# Binder substitutions against an (S)-ureidoglycine aminohydrolase cupin domain

The target is an (S)-ureidoglycine aminohydrolase cupin domain-containing protein from Alphaproteobacteria.

Target sequence: MNKGLITNFSKNAPVRQVVDDTKNNISGDPLFGRWLHFEDRSGVIRSGVWEANKSVFLDVMDGIVEFCQIIEGEVTIKSLDDGTVQTMKVGDAFVMENGSRMEWTVDNYVKKTFVIVRIAENRD

Starting minibinder sequence: MEKKKELEELFEKLEEFFKKHGVGKDDIAAKHFIRVFRRKAKKKLTEKEIEDLLQLAEFVVRVLAENYGLTPETKEELMELASEVIEVIKNQ

Predicted structure:
């Protein structure tokens, strides 16, 4: 198996994994999916594509930082830390910092690319 | 009672459809879909809840069609079956 190759998310898609989000689900009947295109050997970085159907759910960054860019549909995100509300549409990119708590509202559908980076313990 | 029998026949058709097209008994999306339909069939649904169920059906049908490489015709057949289930649920 070759290492260090470029992983193109538009080609050779991995198997769609169902993401169990029942603990964080507030409403709807979620059947979220993830295509995990990349995960490094040490488990520090995961990246791929994720999608959600109509739902409302809690999203908490616990020990991680996550970059997202919306590639289809839209989602409304409410920060539970300060009450701000933003609707993210195709092309919008954002970062959820470690410790942030958000409520996501998907009225129809959303698909995003993501990069999740695990925060090293006992470091800046 | 008669609609409960009609629903069970439709669920059997769905399961046979899945088998015919290579969707395994343990496929998580297919199992979730049937489980949600069975749950929703146990009570009267509002018009909004029916619309939400149709939206869910469209989503799951797309997921299965992509995962199993279903032709557009087969995808339509699955959506028609799902719509039949929803119509019976709507009219109970």

All structures and effects below come from comparing predicted interfaces, and none is measured.

## 1. Arg39Ala + Phe59Leu

The starting design is the first template, meaning the best design so far. Its Arg39, on helix 2, forms a salt bridge with target Asp29, while Phe59, on helix 3, rests against target Leu31, Glu51, Asn53 and Tyr109. When Arg39Ala + Phe59Leu is applied, contact with the target should weaken sharply. No reliable binding pose emerges. Losing the charge, the aromatic ring or both could be responsible.

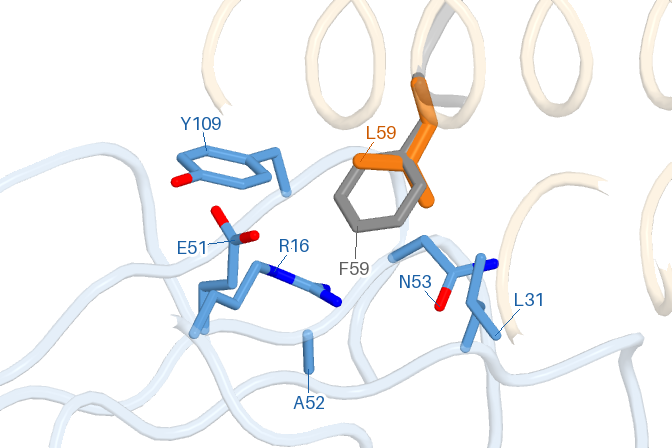
Phe59Leu is overlaid on the template's pose near target Leu31, Glu51, Asn53 and Tyr109, with the old side chain gray, the new one orange and target residues blue. These views use one predicted model apiece and draw its polar contacts as dashes; the text counts only contacts that most of the models share.

## 2. Gln55Asn + Phe59Asn

Binder Gln55 hydrogen-bonds to target Asn108, one helical turn from the Phe59 ring. Variant Gln55Asn + Phe59Asn behaves as a severely compromised binder in the prediction. Its placement on the target is uncertain. Asparagine has less reach than glutamine and much less nonpolar surface than phenylalanine, so both contact sites may suffer.

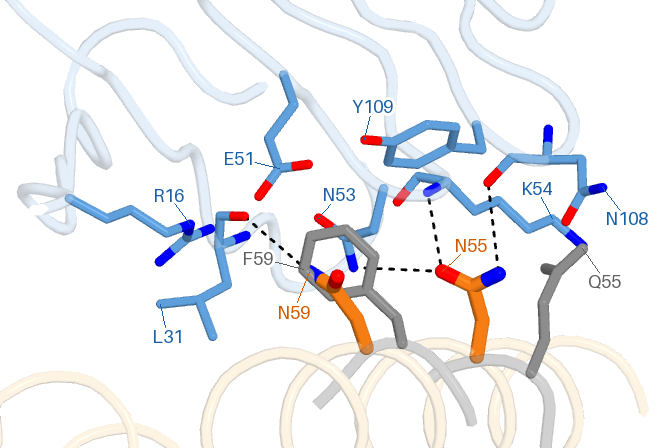
Gln55Asn and Phe59Asn are shown with target Leu31, Asn53, Asn108 and Tyr109.

## 3. Ile28Met + Ala29Leu

On binder helix 2, Ile28 touches target Val18 and Ala29 touches target Leu31. The Ile28Met + Ala29Leu form is predicted to grip the target about as tightly as the template, which is retained. Both new side chains keep the same partners. Among other shifts, binder Arg62 trades its salt bridge with target Glu51 for one with Glu72. These hydrophobic contacts seem to accept extra bulk without benefiting from it.

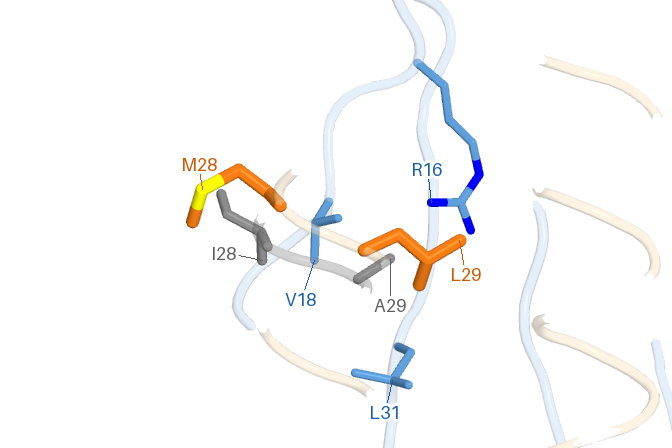
Ile28Met and Ala29Leu are shown with target Arg16, Val18 and Leu31.

## 4. Gln55Arg + Phe59Tyr

Binder Gln55 bonds to target Asn108, and Phe59 contacts target Leu31, Glu51, Asn53 and Tyr109 through packing alone. With Gln55Arg + Phe59Tyr, contact with the target should strengthen greatly, and this variant becomes the template.

Tyr59 preserves the ring's packing and adds hydrogen bonds to target Arg16 and the backbone of target Leu31. Arg55 only grazes target Asp107 and Asn108. The tyrosine hydroxyl, able to both donate and accept a hydrogen bond, is the likelier source of the gain, although the paired change cannot establish this.

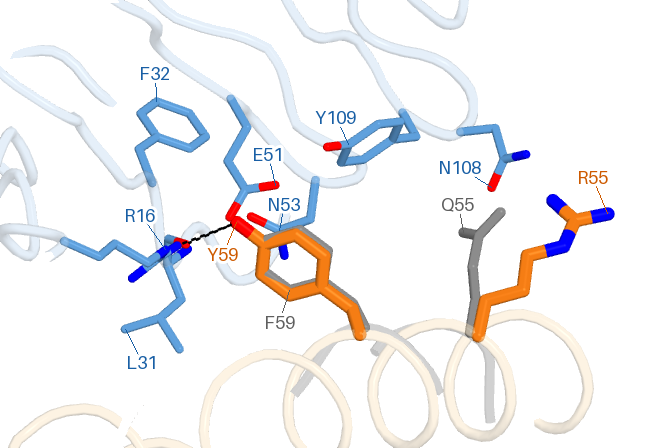
Gln55Arg and Phe59Tyr are shown with target Arg16, Leu31, Asn108 and Tyr109.

## 5. Arg39Gln + Tyr59Phe

Binder Arg39 pairs with target Asp29, and Tyr59 hydrogen-bonds to target Arg16 and Leu31. Variant Arg39Gln + Tyr59Phe is modelled as a much poorer binder. Neutral Gln39 finds no lasting partner, while Phe59 keeps the packing but loses both hydrogen bonds. Polar anchors disappear from two helices at once, and each loss plausibly contributes.

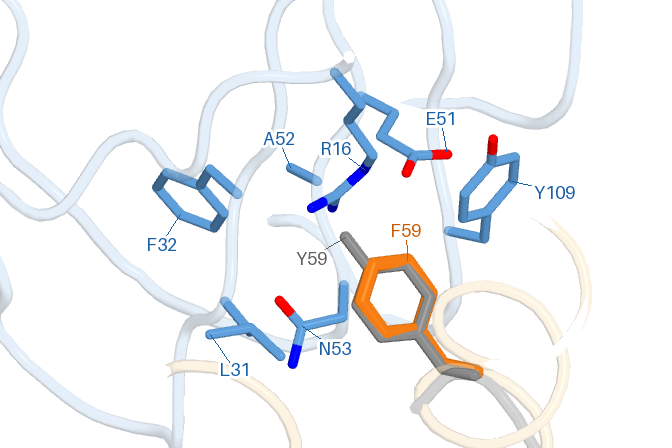
Tyr59Phe is shown with target Arg16, Leu31, Glu51, Asn53 and Tyr109.

## 6. Arg55Trp + Glu66Tyr

Both positions lie on binder helix 3, where Arg55 brushes target Asp107 and Asn108 and Glu66 brushes target Trp35. The Arg55Trp + Glu66Tyr form is expected to hold the target less tightly.

Trp55 hydrogen-bonds to target Asn108 and leans on Tyr109. Tyr66 lies against target Arg16 and Trp35, with hydrogen bonds to Trp35 and the Pro14 backbone. Binder Arg62 moves from target Glu51 to Glu72. The contacts do not readily explain the decline, which shows that a more extensive interface need not fare better.

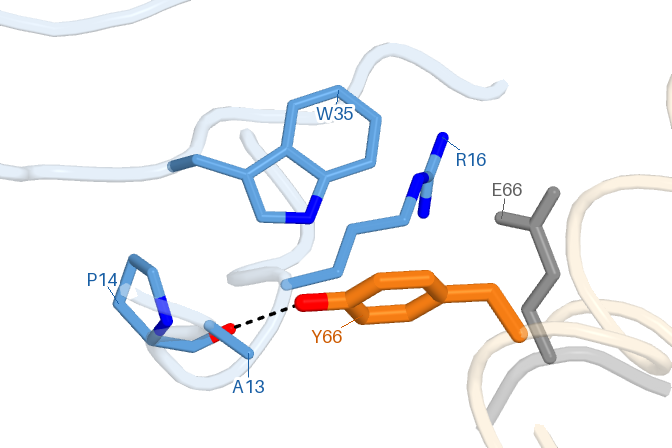
Glu66Tyr is shown with target Ala13, Pro14, Arg16 and Trp35.

## 7. Arg62Lys + Glu66Arg

Binder Arg62 forms a salt bridge with target Glu51, and Glu66 lies just within reach of target Trp35. When Arg62Lys + Glu66Arg is applied, the predicted interaction weakens markedly.

Lys62 pairs with target Glu72. Arg66 takes over target Glu51 and rests on Trp35, but also approaches the positive charges of target Arg16 and Lys111. Repulsion there is a plausible cause, since position 62 switched to Glu72 in variant 3 without a net penalty.

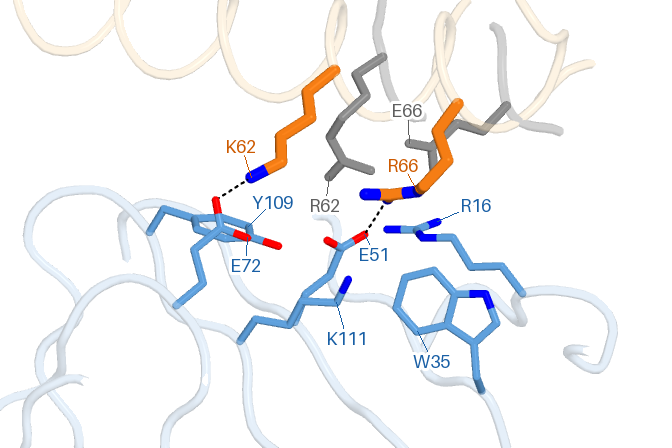
Arg62Lys and Glu66Arg are shown with target Arg16, Trp35, Glu51, Glu72 and Lys111.

## 8. Arg39Lys + Leu56Gly

Binder Arg39 pairs with target Asp29, while Leu56, on helix 3, makes only marginal contact with target Asp29 and Asn53. Variant Arg39Lys + Leu56Gly behaves as an improved binder in the prediction and becomes the template.

Lys39 maintains the salt bridge, and Gly56 has no persistent target contact. Elsewhere, binder Asp52 gains a salt bridge with target Lys54, and binder Val60 meets target Leu31. Removing the leucine may let helix 3 settle closer, despite glycine's usual cost to helix stability, but neither substitution is tested alone.

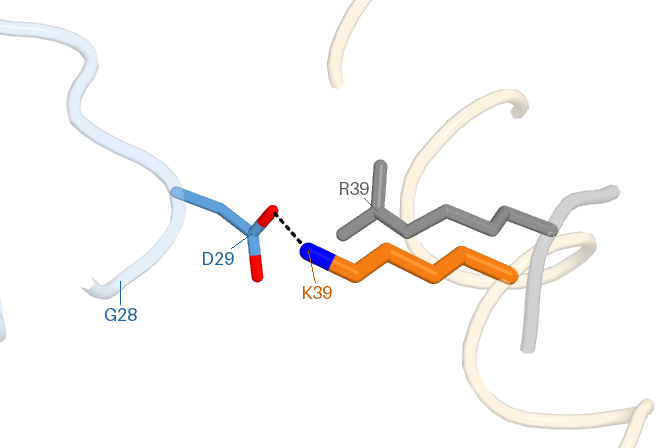
Arg39Lys is shown with target Gly28 and Asp29.

## 9. Glu12Lys + Ile28Val

Binder Glu12, on helix 1, has no regular contact with the target, whereas Ile28 touches target Val18. The Glu12Lys + Ile28Val form should bind about as tightly as the template, which stays in place. Lys12 likewise finds no partner, and Val28 still reaches target Val18. The charge reversal is probably too remote to matter, and the smaller hydrophobic residue appears sufficient.

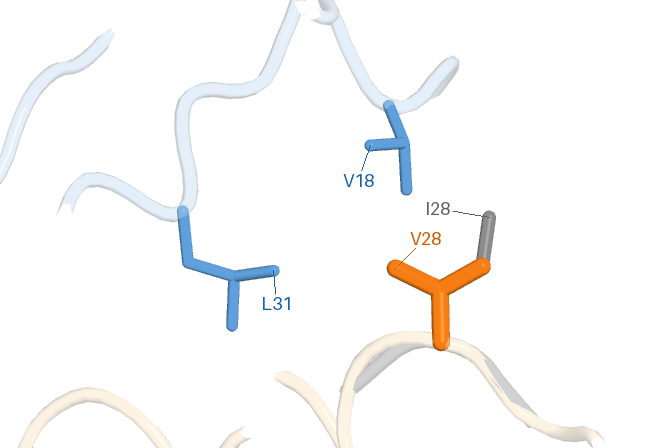
Ile28Val is shown with target Val18 and Leu31.

## 10. Arg55Gln + Tyr59Phe

Binder Arg55 skims target Asn108, and Tyr59 bonds to target Arg16 and the Leu31 backbone. When both revert to their starting residues, contact with the target should weaken considerably. Gln55 regains its hydrogen bond to target Asn108, while Phe59 only packs. The recovered bond apparently cannot make up for those lost with the hydroxyl.

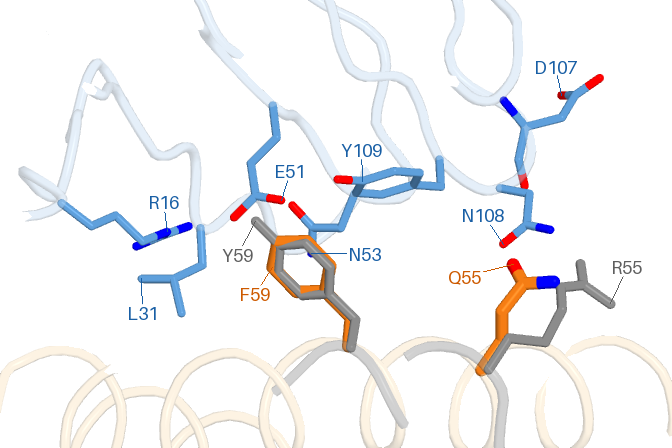
Arg55Gln and Tyr59Phe are shown with target Arg16, Leu31, Asn108 and Tyr109.

## 11. Ala29Ser + Asp52Phe

Binder Ala29 lightly touches target Leu31, and Asp52, on helix 3, forms a salt bridge with target Lys54. Variant Ala29Ser + Asp52Phe is predicted to be a badly impaired binder. No dependable pose is found. Phenylalanine cannot balance the lysine's charge, and serine brings a polar group toward a hydrophobic residue, so either could be at fault.

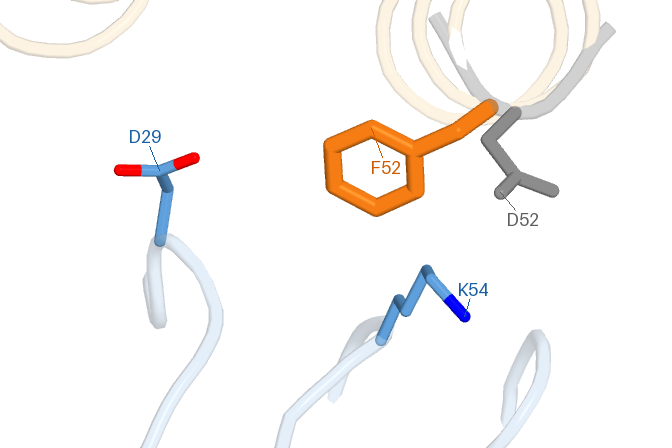
Asp52Phe is overlaid on the template's pose with target Asp29 and Lys54.

## 12. Ile28Val + Val63Ile

Binder Ile28 contacts target Val18, and Val63, on helix 3, lies against target Arg16. The Ile28Val + Val63Ile form has about the same predicted grip as the template and is not carried forward. Both contacts persist. Each substitution changes a branched hydrophobic side chain by a single carbon, which these sites appear to accommodate.

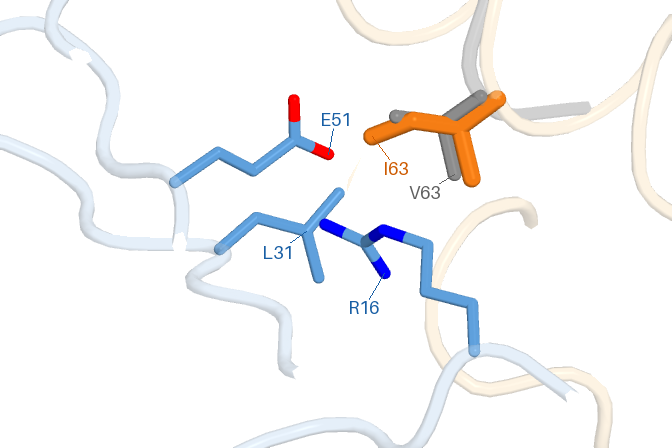
Val63Ile is shown with target Arg16, Leu31 and Glu51.

## 13. Asp52Gln + Tyr59Leu

Binder Asp52 pairs with target Lys54, while Tyr59 supplies both ring packing and hydrogen bonds around target Leu31 and Arg16. With Asp52Gln + Tyr59Leu, the modelled interaction weakens drastically. The binder has no well-defined position on the target. As in variants 1 and 2, losing the ring at position 59 coincides with losing the pose, though the missing negative charge may also matter.

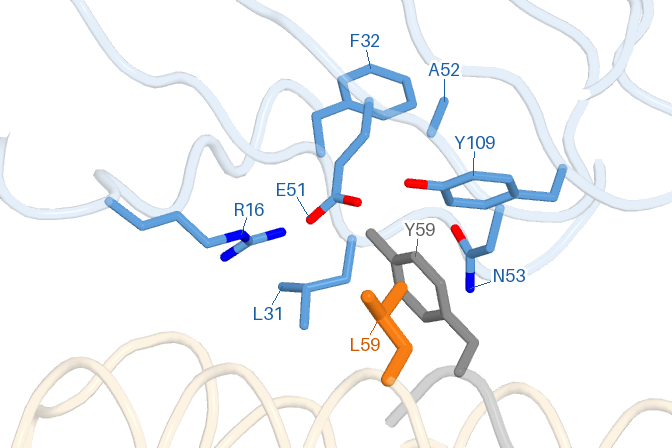
Tyr59Leu is shown with target Arg16, Leu31, Glu51, Asn53 and Tyr109.

## 14. Ile28Ala + Lys39Met

On binder helix 2, Ile28 touches target Val18 and Lys39 pairs with target Asp29. Variant Ile28Ala + Lys39Met behaves as a far weaker binder in the prediction. Its pose cannot be assigned reliably. Methionine approximates lysine's shape without its charge, and alanine may be too short to reach Val18, so helix 2 could lose two points of attachment.

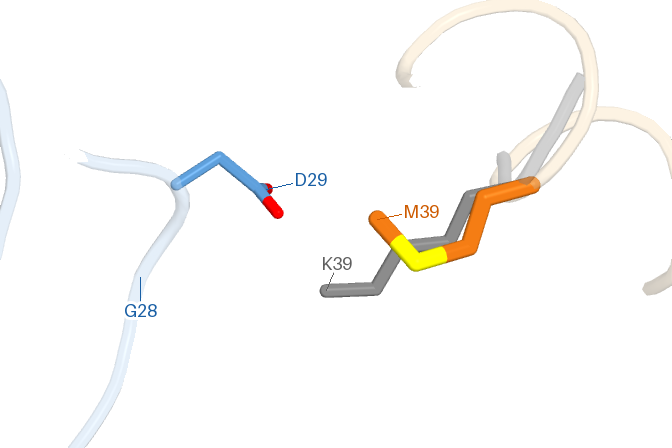
Lys39Met is overlaid on the template's pose with target Gly28 and Asp29.

## 15. Ile28Phe + Lys40Val

Binder Ile28 rests on target Val18. Lys40, which formed a salt bridge with target Asp29 in the starting design, now only grazes it. The Ile28Phe + Lys40Val form is expected to grip the target much less tightly. No convincing pose remains. A rigid ring may crowd a site that accepts flexible methionine, or valine may weaken the helix and the attraction to Asp29.

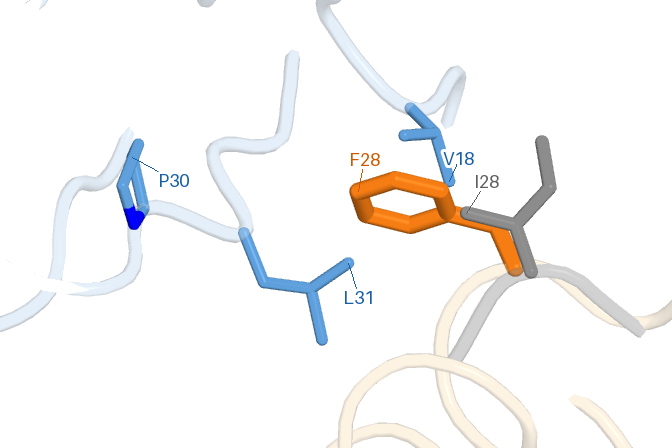
Ile28Phe is overlaid on the template's pose with target Val18, Pro30 and Leu31.

## 16. Val60Phe + Val63Glu

On binder helix 3, Val60 contacts target Leu31 and Val63 contacts target Arg16. When Val60Phe + Val63Glu is applied, contact with the target should weaken severely. The prediction settles on no trustworthy pose. Phenylalanine may be too large beside Leu31. Glutamate could in principle pair with Arg16, but it replaces a nonpolar contact and introduces a like charge near target Glu51.

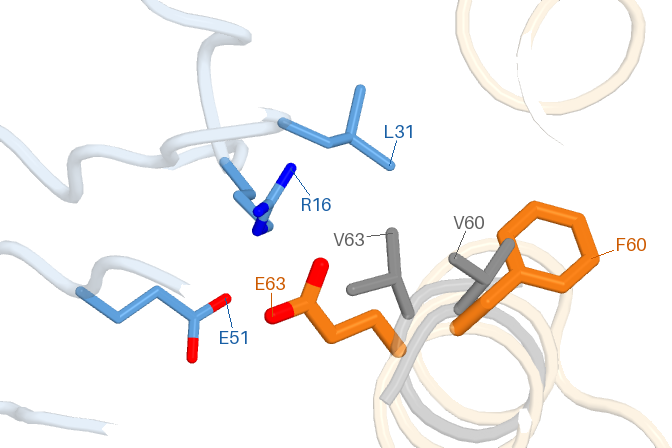
Val60Phe and Val63Glu are overlaid on the template's pose with target Arg16, Leu31 and Glu51.

## 17. Thr46Asn + Tyr59Phe

Binder Thr46 sits in a loop with no sustained target contact, and Tyr59 hydrogen-bonds to target Arg16 and the Leu31 backbone. Variant Thr46Asn + Tyr59Phe is modelled as a weaker binder. Asn46 also stays clear of the target, while Phe59 retains the packing without the hydrogen bonds. This is the most direct indication that the hydroxyl matters, although an indirect effect of the loop substitution remains possible.

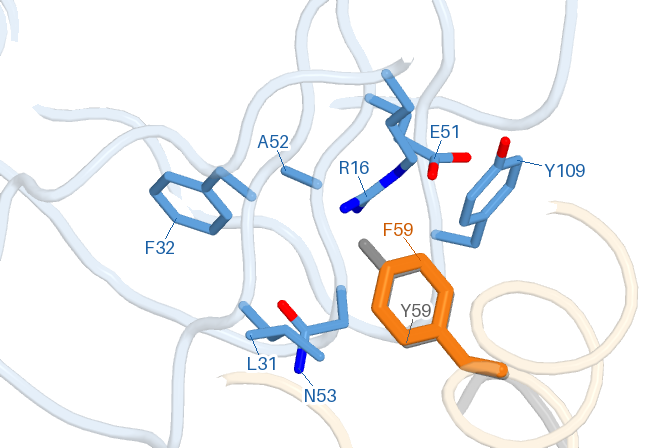
Tyr59Phe is shown with target Arg16, Leu31, Glu51, Asn53 and Tyr109.

## Final design

The best design is variant 8, which carries Arg39Lys + Gln55Arg + Leu56Gly + Phe59Tyr. It is predicted to bind far better than the starting design, with a confidently modelled interface.

Final sequence: MEKKKELEELFEKLEEFFKKHGVGKDDIAAKHFIRVFRKKAKKKLTEKEIEDLLRGAEYVVRVLAENYGLTPETKEELMELASEVIEVIKNQ

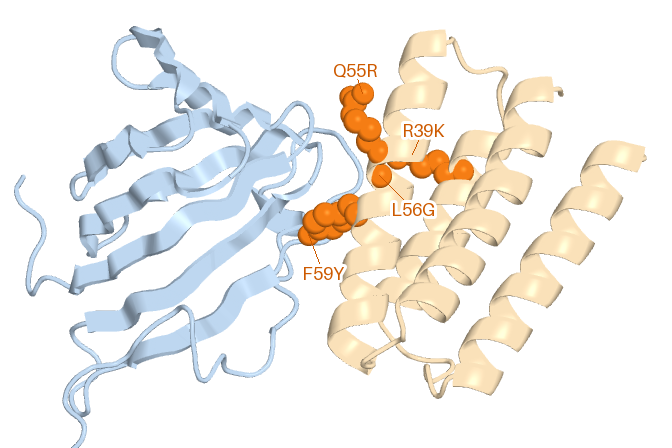
The final complex shows the target in pale blue and the binder in pale orange, with side chains that differ from the start as orange spheres.

## What the predictions favor

The predictions favor tyrosine at binder position 59, with its ring against target Leu31, Glu51, Asn53 and Tyr109 and its hydroxyl bonded to Arg16 and the Leu31 backbone. Every variant that replaces this tyrosine fares worse.

Around it, they favor complementary charges: a positive residue at binder position 39 for target Asp29, aspartate at 52 for target Lys54, and arginine at 62 for target Glu51. Medium-sized aliphatic residues suit binder positions 28, 60 and 63, facing target Val18, Leu31 and Arg16 respectively. Binder His32 and Val36 complete the packing along the target's Asp29–Leu31 loop, though neither is varied. Glycine at binder position 56 may leave room for a closer fit.

Because all substitutions come in pairs, the cautions are inferences. The predictions disfavor a nonaromatic residue at binder position 59, loss of charge at 39 or 52, and a positive charge at 66 beside target Arg16 and Lys111. Bulky aromatics at binder positions 28, 52, 55, 60 and 66 occur only in variants predicted to bind more weakly, even where they add contacts.